Scientist: The target is an ASCH domain-containing protein from Actinomycetota.

Target sequence: MLELGLPGSHRARLNALVMAQQKTATAGLWDEYLEEGELVEEVGEHLYLVNDLGEPIGEIEVTRVDIRKFKDVDLEFALAEGESFEDIEHWRKEHRAFWSANAEPEMQSAGHEGWRITNESLVVCVWFRLVKRNS

Starting nanobody: QVQLQESGGGLVQAGGSLRLSCAASGYDLVGFDVGWYRQAPGKEREFVAAIIGGRNTEYADSVKGRFTISRDNAKNTVYLQMNSLKPEDTAVYYCAARRVFRLGNVYWGQGTQVTVSS

Folding the sequences together gives this model.
């Protein structure tokens, strides 16, 4: 099951981007996967896209997983995220700002004193495609 | 893994105010989208308010202008300030959270009862 965003207008917007095949990728931070003890998504994995009622509206298949340094994330991936990043510097600015505000405090409170998002931080780039729309 | 606890519910007269709080056990909510939902008896759970992407706030039309969602990072707490309460606001209020930018599940609290008497 794939729950994009919180229920409401944000989920509806993200779901619409996936259903229109405009959003075909999402980014995660490797250190957050490790801290939570979660496995990275695997190629060929199927996930059901759900609405606010938990009903499947579609199905995606993971097609590619790259773990890249923050500085090495490229425009192809930024465009595939489907959230209106027009160039890679815009993607980097927004993600650095977000992860500085959110991941740094989390990592520090988990005992990783001095942890910061840097150009060397590992980004989990998950690519997927829509494989089924439910009628 | 993430455990959310709501507080601040209770009985209040119509026109009154309450402030609900949502705190996570052992986790910093800074990395999360956080929202409030409510469920009245015999009805489906409905959206009330959310903080998305760290700063963007959204509200259901039925509560705009009366309810305010806010985040206090120093206290690791998300609040729902509810003013001008009406009997139709009576419900169990739930906090929900999900990590931003990642595939994953929504975590839910156990709920806090809000009862607005006329």
């Amino acid at each position: 099951m794939l729950e994009l965003g919180l229920p409401g207008s944000h989920r509806a917007r993200l779901n619409a981007l996936v259903m229109a095949q405009q959003k075909t990728a999402t980014a995660g931070l490797w250190d957050e996967y490790l801290e939570e003890g979660e496995l990275v998504e695997e190629v060929g994995e199927h996930l059901y896209l759900v609405n606010d009622l938990g009903e499947p509206i579609g199905e995606i298949e993971v097609t590619r997983v790259d773990i890249r340094k923050f500085k090495d994330v490229d425009l192809e991936f930024a465009l595939a995220e489907g959230e209106s990043f027009e160039d890679i510097e815009h993607w980097r600015k927004e993600h650095r700002a977000f992860w500085s505000a959110n991941a740094e405090p989390e990592m520090q409170s988990a005992g990783h004193e001095g942890w910061r998002i840097t150009n060397e931080s590992l980004v989990v780039c998950v690519w997927f495609r829509l494989v089924k729309r439910n009628s | 893994q993430v455990q959310l606890q709501e507080s601040g519910g209770g009985l209040v007269q119509a026109g009154g105010s309450l402030r609900l709080s949502c705190a996570a056990s052992g986790y910093d909510l800074v990395g999360f989208d956080v929202g409030w939902y409510r469920q009245a008896p015999g009805k489906e759970r409905e959206f009330v308010a959310a903080i998305i992407g760290g700063r963007n706030t959204e509200y259901a039309d039925s509560v705009k202008g009366r309810f305010t969602i806010s985040r206090d990072n120093a206290k690791n707490t998300v609040y729902l300030q509810m003013n001008s309460l009406k009997p139709e606001d009576t419900a169990v209020y739930y906090c929900a959270a999900r990590r931003v930018f990642r595939l994953g599940n929504v975590y839910w609290g156990q709920g806090t009862q809000v009862t607005v008497s006329s």

All structures and binding changes here are computed from modelled interfaces, not measured.

Numbering sequentially along each chain, what do p.Arg99Gly and p.Asn105Tyr in the binder's CDR3 do?

Colleague: They make a poorer predicted binder. Arg99 forms salt bridges with target Glu32, Glu36 and Glu106, while Asn105 has no steady contact. The variant cannot be placed reliably. Removing a positive charge from that acidic patch is a plausible cause, though the tyrosine may contribute.

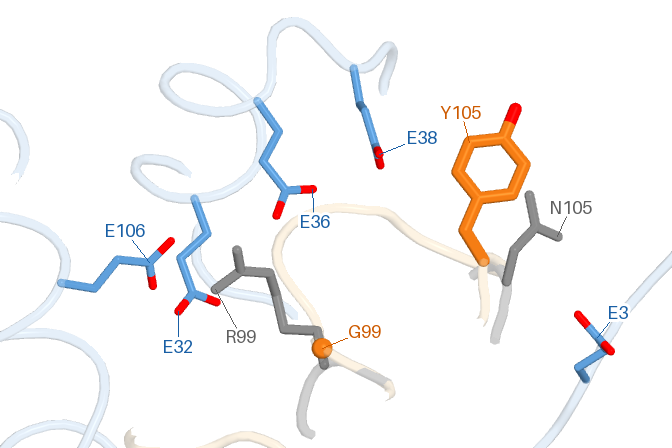
Substitutions p.Arg99Gly and p.Asn105Tyr are overlaid on the earlier pose, with old side chains gray, new ones orange and target residues, including Glu32, Glu36 and Glu106, blue. These views use one predicted model apiece and draw its polar contacts as dashes; the text counts only contacts that most of the models share.

Scientist: What about p.Asp33Ile in CDR1 with p.Tyr107Arg in CDR3?

Colleague: That pair is predicted to be harmful. Asp33 rests against target Leu6, and Tyr107 grazes target Glu38. Isoleucine beside leucine and arginine beside glutamate sound compatible, yet no dependable binding mode emerges. The contacts don't explain this result.

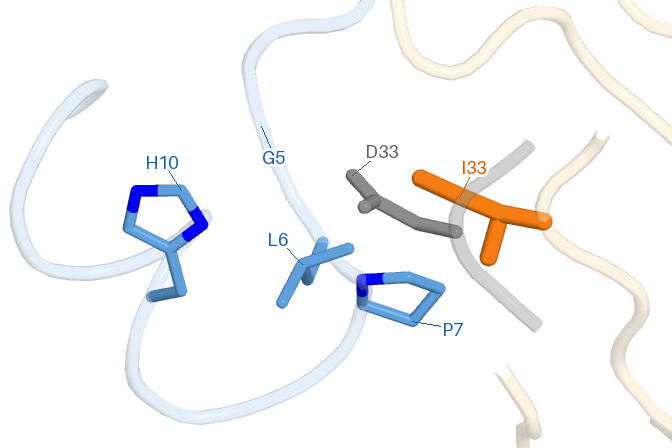
Substitution p.Asp33Ile is shown with target Leu6, Pro7 and His10.

Scientist: And p.Asp33Ser with p.Phe101Tyr in CDR3?

Colleague: The combination is computed to be unfavorable. Phe101 lies against target His95 and Phe98, where an added hydroxyl might be hard to accommodate, and serine might lose Asp33's contact with target Leu6. The variant's placement is uncertain, so either could matter.

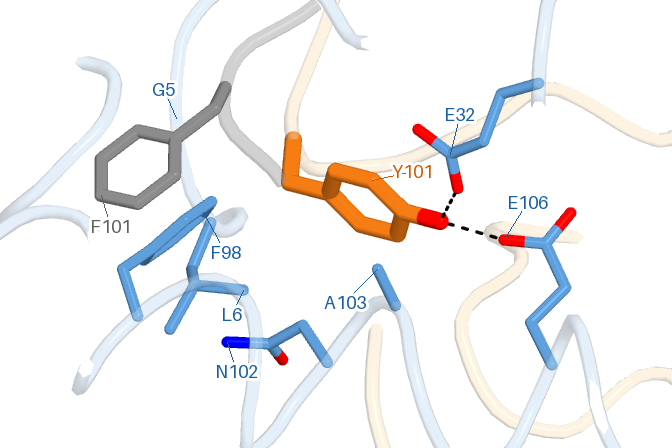
Substitution p.Phe101Tyr is shown with target residues including Phe98 and Asn102.

Scientist: How do p.Arg98Val and p.Asn105Gly, both in CDR3, fare?

Colleague: They give a better predicted binder, which becomes the working design. Val98 keeps Arg98's contacts with target Gly5 and Leu6, but gives up Leu4 and a hydrogen bond to the Glu3 backbone. Gly105 only brushes target Glu3, and binder Leu103 gains contact with target Phe128. Smaller residues may let the loop settle better, though neither substitution can be credited alone.

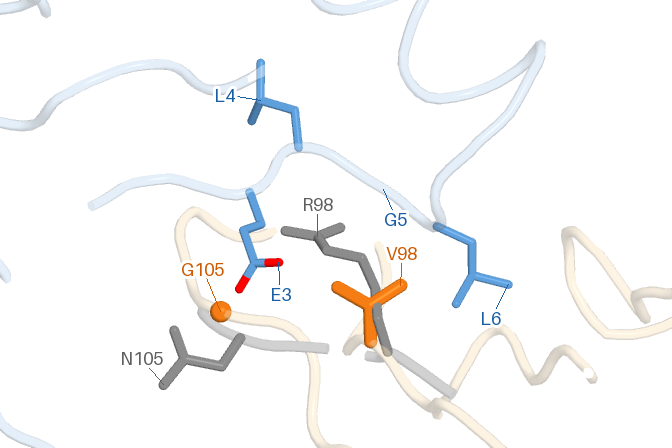
Substitutions p.Arg98Val and p.Asn105Gly appear beside target Glu3 through Leu6.

Scientist: On that design, what comes of p.Arg99Lys and p.Phe101Ala?

Colleague: A much poorer predicted binder, with no trustworthy pose. Lysine keeps the charge but may not reproduce arginine's salt bridges to the target's glutamates. Alanine removes the ring that meets target His95 and Phe98, so two anchors may be weakened together.

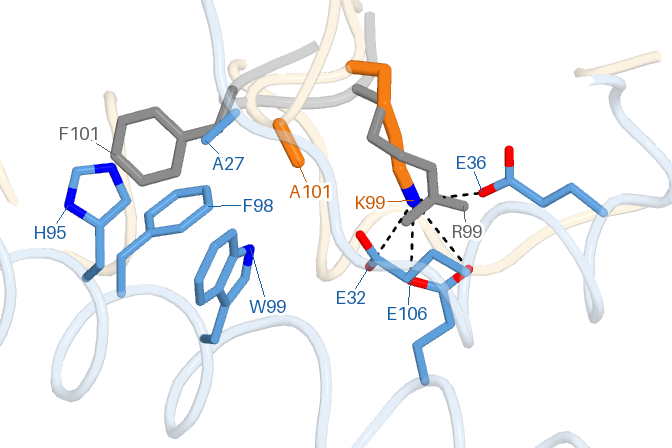
Substitutions p.Arg99Lys and p.Phe101Ala are drawn with target Glu32, Glu36, His95 and Phe98.

Scientist: Staying in CDR3, what about p.Arg102Met and p.Val106Trp?

Colleague: These are computed to be strongly unfavorable. Arg102 lies against target Gly28 and Tyr33 and forms salt bridges with Glu36 and Glu38, which neutral methionine cannot make. Val106 sits against target Glu3, hydrogen bonding through its backbone, and tryptophan may be too bulky there. Without a settled pose, both explanations are inferences.

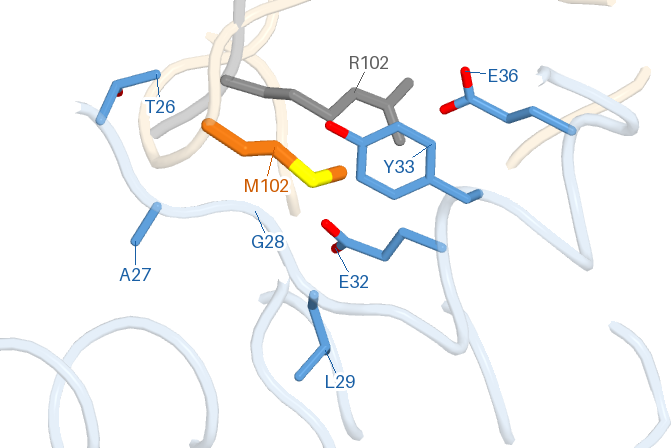
Substitution p.Arg102Met is overlaid on the earlier pose near target Gly28, Tyr33 and Glu36.

Scientist: What happens with p.Phe32Leu in CDR1 and p.Ala97Thr in CDR3?

Colleague: The pair is predicted to be harmful. Phe32 only skims target Glu36 and Glu106, as Ala97 does target Leu6, and the variant's position is unclear. Such marginal contacts explain little; perhaps these residues support the binder's own loops.

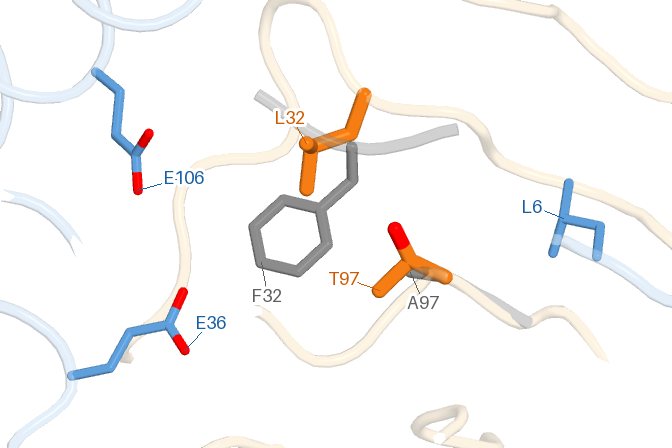
Substitutions p.Phe32Leu and p.Ala97Thr are overlaid on the earlier pose with target Leu6, Glu36 and Glu106.

Scientist: And p.Phe101Tyr together with p.Leu103His in CDR3?

Colleague: That variant is a far poorer predicted binder and has no convincing placement. Leu103 occupies a largely hydrophobic site formed by target Leu2, Thr26, Glu41, Val126 and Phe128, which may suit a polar ring badly. Tyr101 also appears in an earlier losing pair, making it suspect without isolating it.

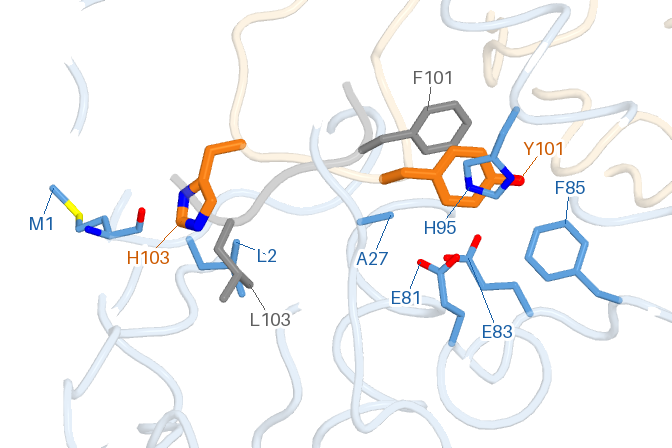
Substitutions p.Phe101Tyr and p.Leu103His appear with target residues including Leu2, Ala27 and His95.

Scientist: What does p.Gly31Gln in CDR1 do alone?

Colleague: It is computed to be unfavorable. Gly31 lightly touches target Asn102 and Glu106, and with glutamine the complex is no longer well defined. A long polar side chain may fit this spot poorly.

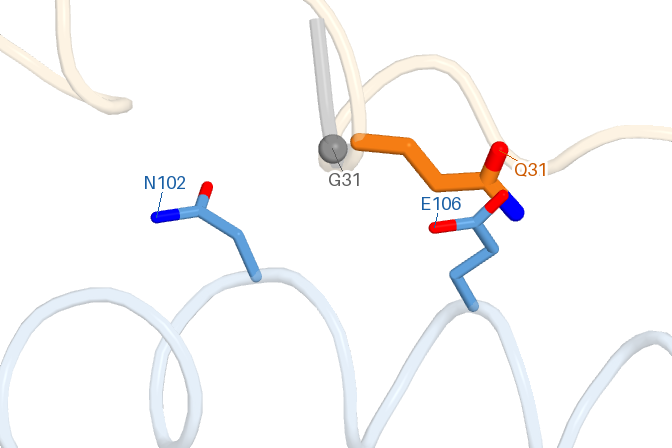
Substitution p.Gly31Gln is overlaid on the earlier pose beside target Asn102 and Glu106.

Scientist: How about p.Val30Ser in CDR1 with p.Val106Thr in CDR3?

Colleague: Together they are predicted to be helpful, and both are kept. Ser30 trades valine's packing against target Asn102 and Pro105 for a hydrogen bond to the Asn102 backbone. Thr106 retains its backbone bond to target Glu3 and adds hydrogen bonds to Glu3 and Arg11. Small hydroxyl side chains seem to suit these polar surroundings. Among other shifts, binder Glu58 switches from target Ser9 to His10, and binder Phe101 gains a backbone bond to target Thr26.

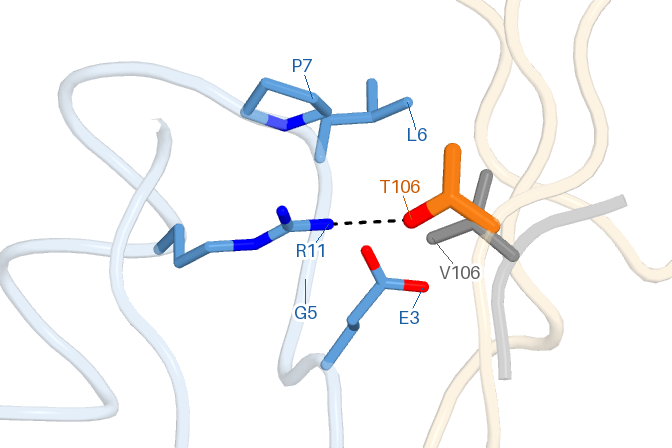
Substitution p.Val106Thr is shown with target Glu3, Pro7 and Arg11.

Scientist: What is the result of p.Gly31Leu in CDR1?

Colleague: A better predicted binder, and the new working design. Where glycine hardly touches anything, leucine packs against target Glu32, Phe98, Asn102, Ala103 and Glu106. Nearby, binder Arg99 swaps target Glu106 for Glu38, and binder Arg102 gains a salt bridge to target Glu32. Given the glutamine result, the benefit probably comes from filling the space with something hydrophobic.

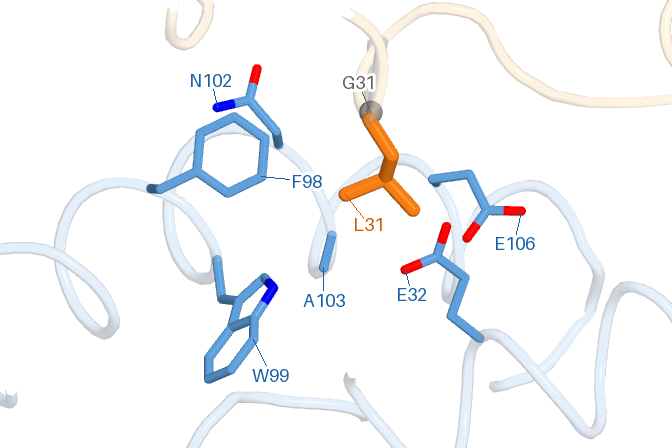
Substitution p.Gly31Leu appears among target Glu32, Phe98, Asn102 and Ala103.

Scientist: And p.Val100Thr with p.Thr106His in CDR3?

Colleague: These are predicted to be very harmful, leaving no reliable pose. Threonine brings a hydroxyl to where Val100 meets the ring of target Phe98. Histidine may be too large to preserve Thr106's hydrogen bonds with target Glu3 and Arg11. This round cannot separate the two effects.

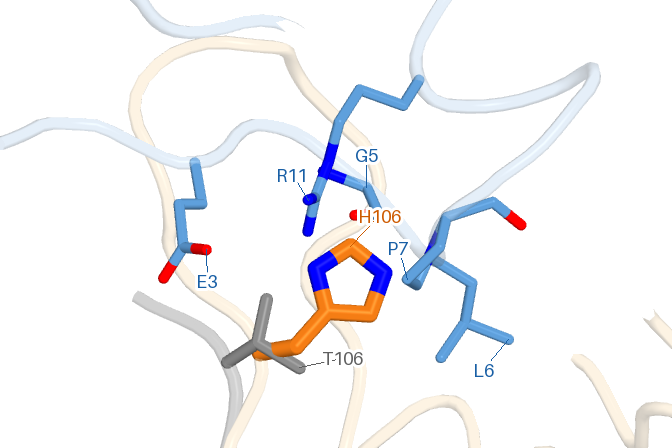
Substitution p.Thr106His is overlaid on the earlier pose near target Glu3 and Arg11.

Scientist: What does p.Gly53Leu in CDR2 do?

Colleague: It is computed to be favorable and is carried forward. Glycine scarcely reaches target Phe98, whereas leucine packs against it, probably burying more of the ring. Binder framework Arg71 also gains a hydrogen bond to target Asn102, although binder Leu103 loses contact with target Phe128.

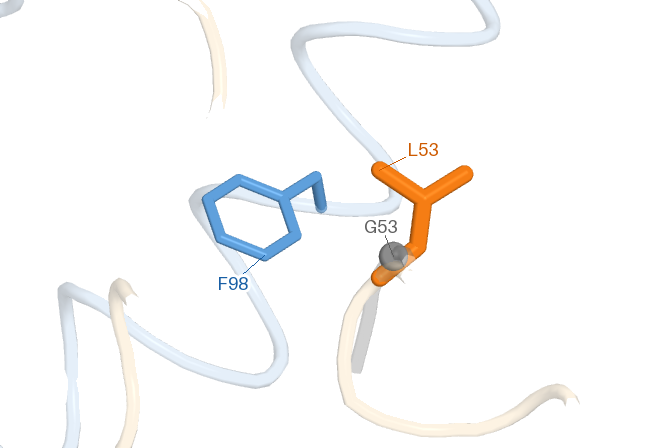
Substitution p.Gly53Leu is drawn beside target Phe98.

Scientist: Back in CDR1, how does p.Ser30Asn fare?

Colleague: It is predicted to be helpful and joins the working design. By this stage Ser30 hydrogen bonds to target Glu106 and the Asn102 backbone. Asn30 keeps only the packing against target Asn102, while binder Leu103 regains target Phe128. With hydrogen bonds lost, the local contacts don't account for the gain.

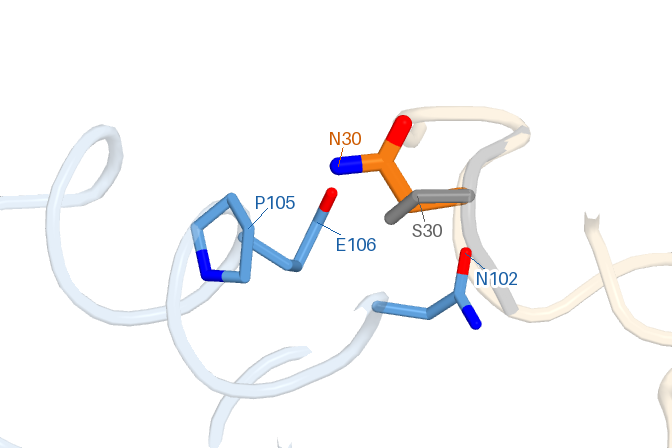
Substitution p.Ser30Asn is shown with target Asn102, Pro105 and Glu106.

Scientist: What about p.Leu103Asn in CDR3?

Colleague: It is predicted to be harmless but no real gain, so leucine stays. Asparagine keeps contact with target Leu2, loses Thr26 and Phe128, and hydrogen bonds to the backbone of Met1 and Glu3. Binder Phe101 and Gly104 lose their backbone bonds to the target, so gains and losses may cancel.

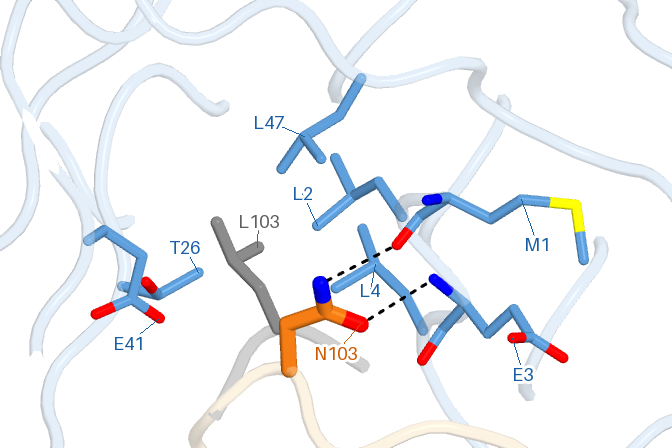
Substitution p.Leu103Asn appears with target Met1, Leu2, Glu3 and Thr26.

Scientist: And p.Asp28Asn in CDR1?

Colleague: That is computed to be about neutral, and it is not kept. Asp28 sits against the like charge of target Glu106. Asparagine removes that pairing and hydrogen bonds to target Glu106 and Ser109. The contacts look better, but may merely replace bonds to water.

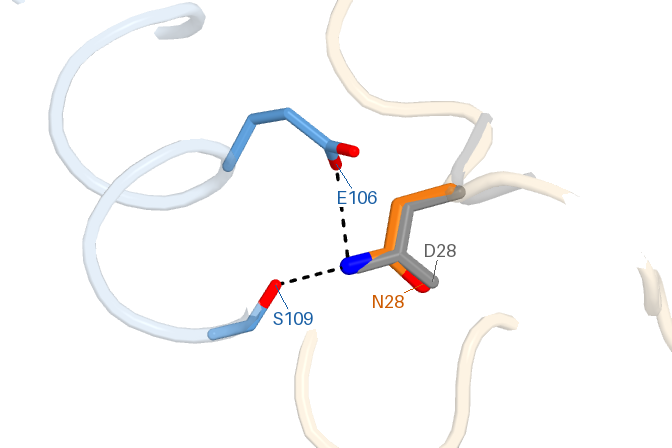
Substitution p.Asp28Asn is drawn with target Glu106 and Ser109.

Scientist: What do p.Phe101Gly and p.Gly105Asn in CDR3 do?

Colleague: They yield a poorer predicted binder. Gly101 keeps the backbone bond to target Thr26 but loses the ring's packing against target His95, Phe98 and Trp99. Asn105, like glycine, only grazes the target's N-terminus, and binder Arg102 loses packing against target Gly28 and Glu32. The missing ring is a likely cause, though it is not tested alone.

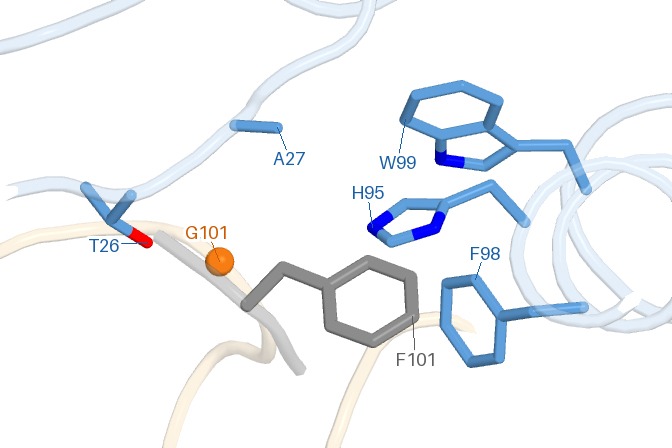
Substitution p.Phe101Gly is shown with target Thr26, His95, Phe98 and Trp99.

Scientist: Which design is best overall?

Colleague: The one carrying p.Val30Asn, p.Gly31Leu, p.Gly53Leu, p.Arg98Val, p.Asn105Gly and p.Val106Thr. It is a far better predicted binder than the start, with a confidently modelled interface.

Final sequence: QVQLQESGGGLVQAGGSLRLSCAASGYDLNLFDVGWYRQAPGKEREFVAAIILGRNTEYADSVKGRFTISRDNAKNTVYLQMNSLKPEDTAVYYCAAVRVFRLGGTYWGQGTQVTVSS

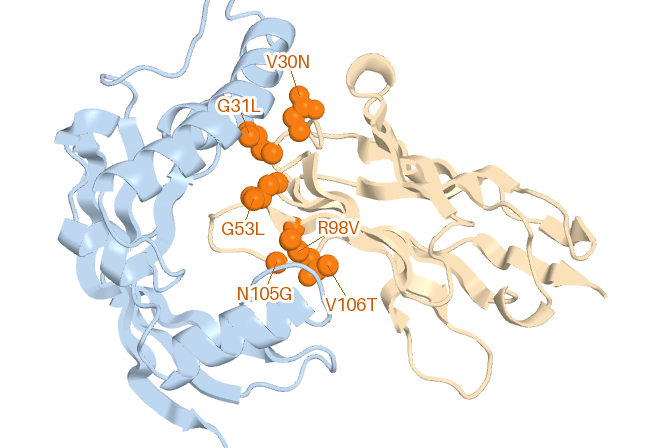
The whole final complex shows the target in pale blue and the binder in pale orange, with side chains that differ from the start as orange spheres.

Scientist: So what does this target want from a binder?

Colleague: The predictions favor hydrophobic cover around target Phe98. Binder Leu31 and Leu53 each help on their own, joining Val100 and Phe101, whose ring also meets target His95 and Trp99. They also favor keeping binder Arg99 and Arg102 against target Glu32, Glu36 and Glu38, although that evidence comes from paired substitutions.

Along the target's N-terminal stretch, the preferred binder residues are compact: Val98, Gly105 and a hydrogen-bonding Thr106. Binder position 103 accepts either leucine's packing or asparagine's hydrogen bonds, and position 30 does better with asparagine than serine.

The predictions argue against glutamine at binder position 31 and, less cleanly, against replacing Phe101, Arg99 or Arg102, or putting a large ring at 106. Extra hydrogen bonds alone do not ensure better predicted binding.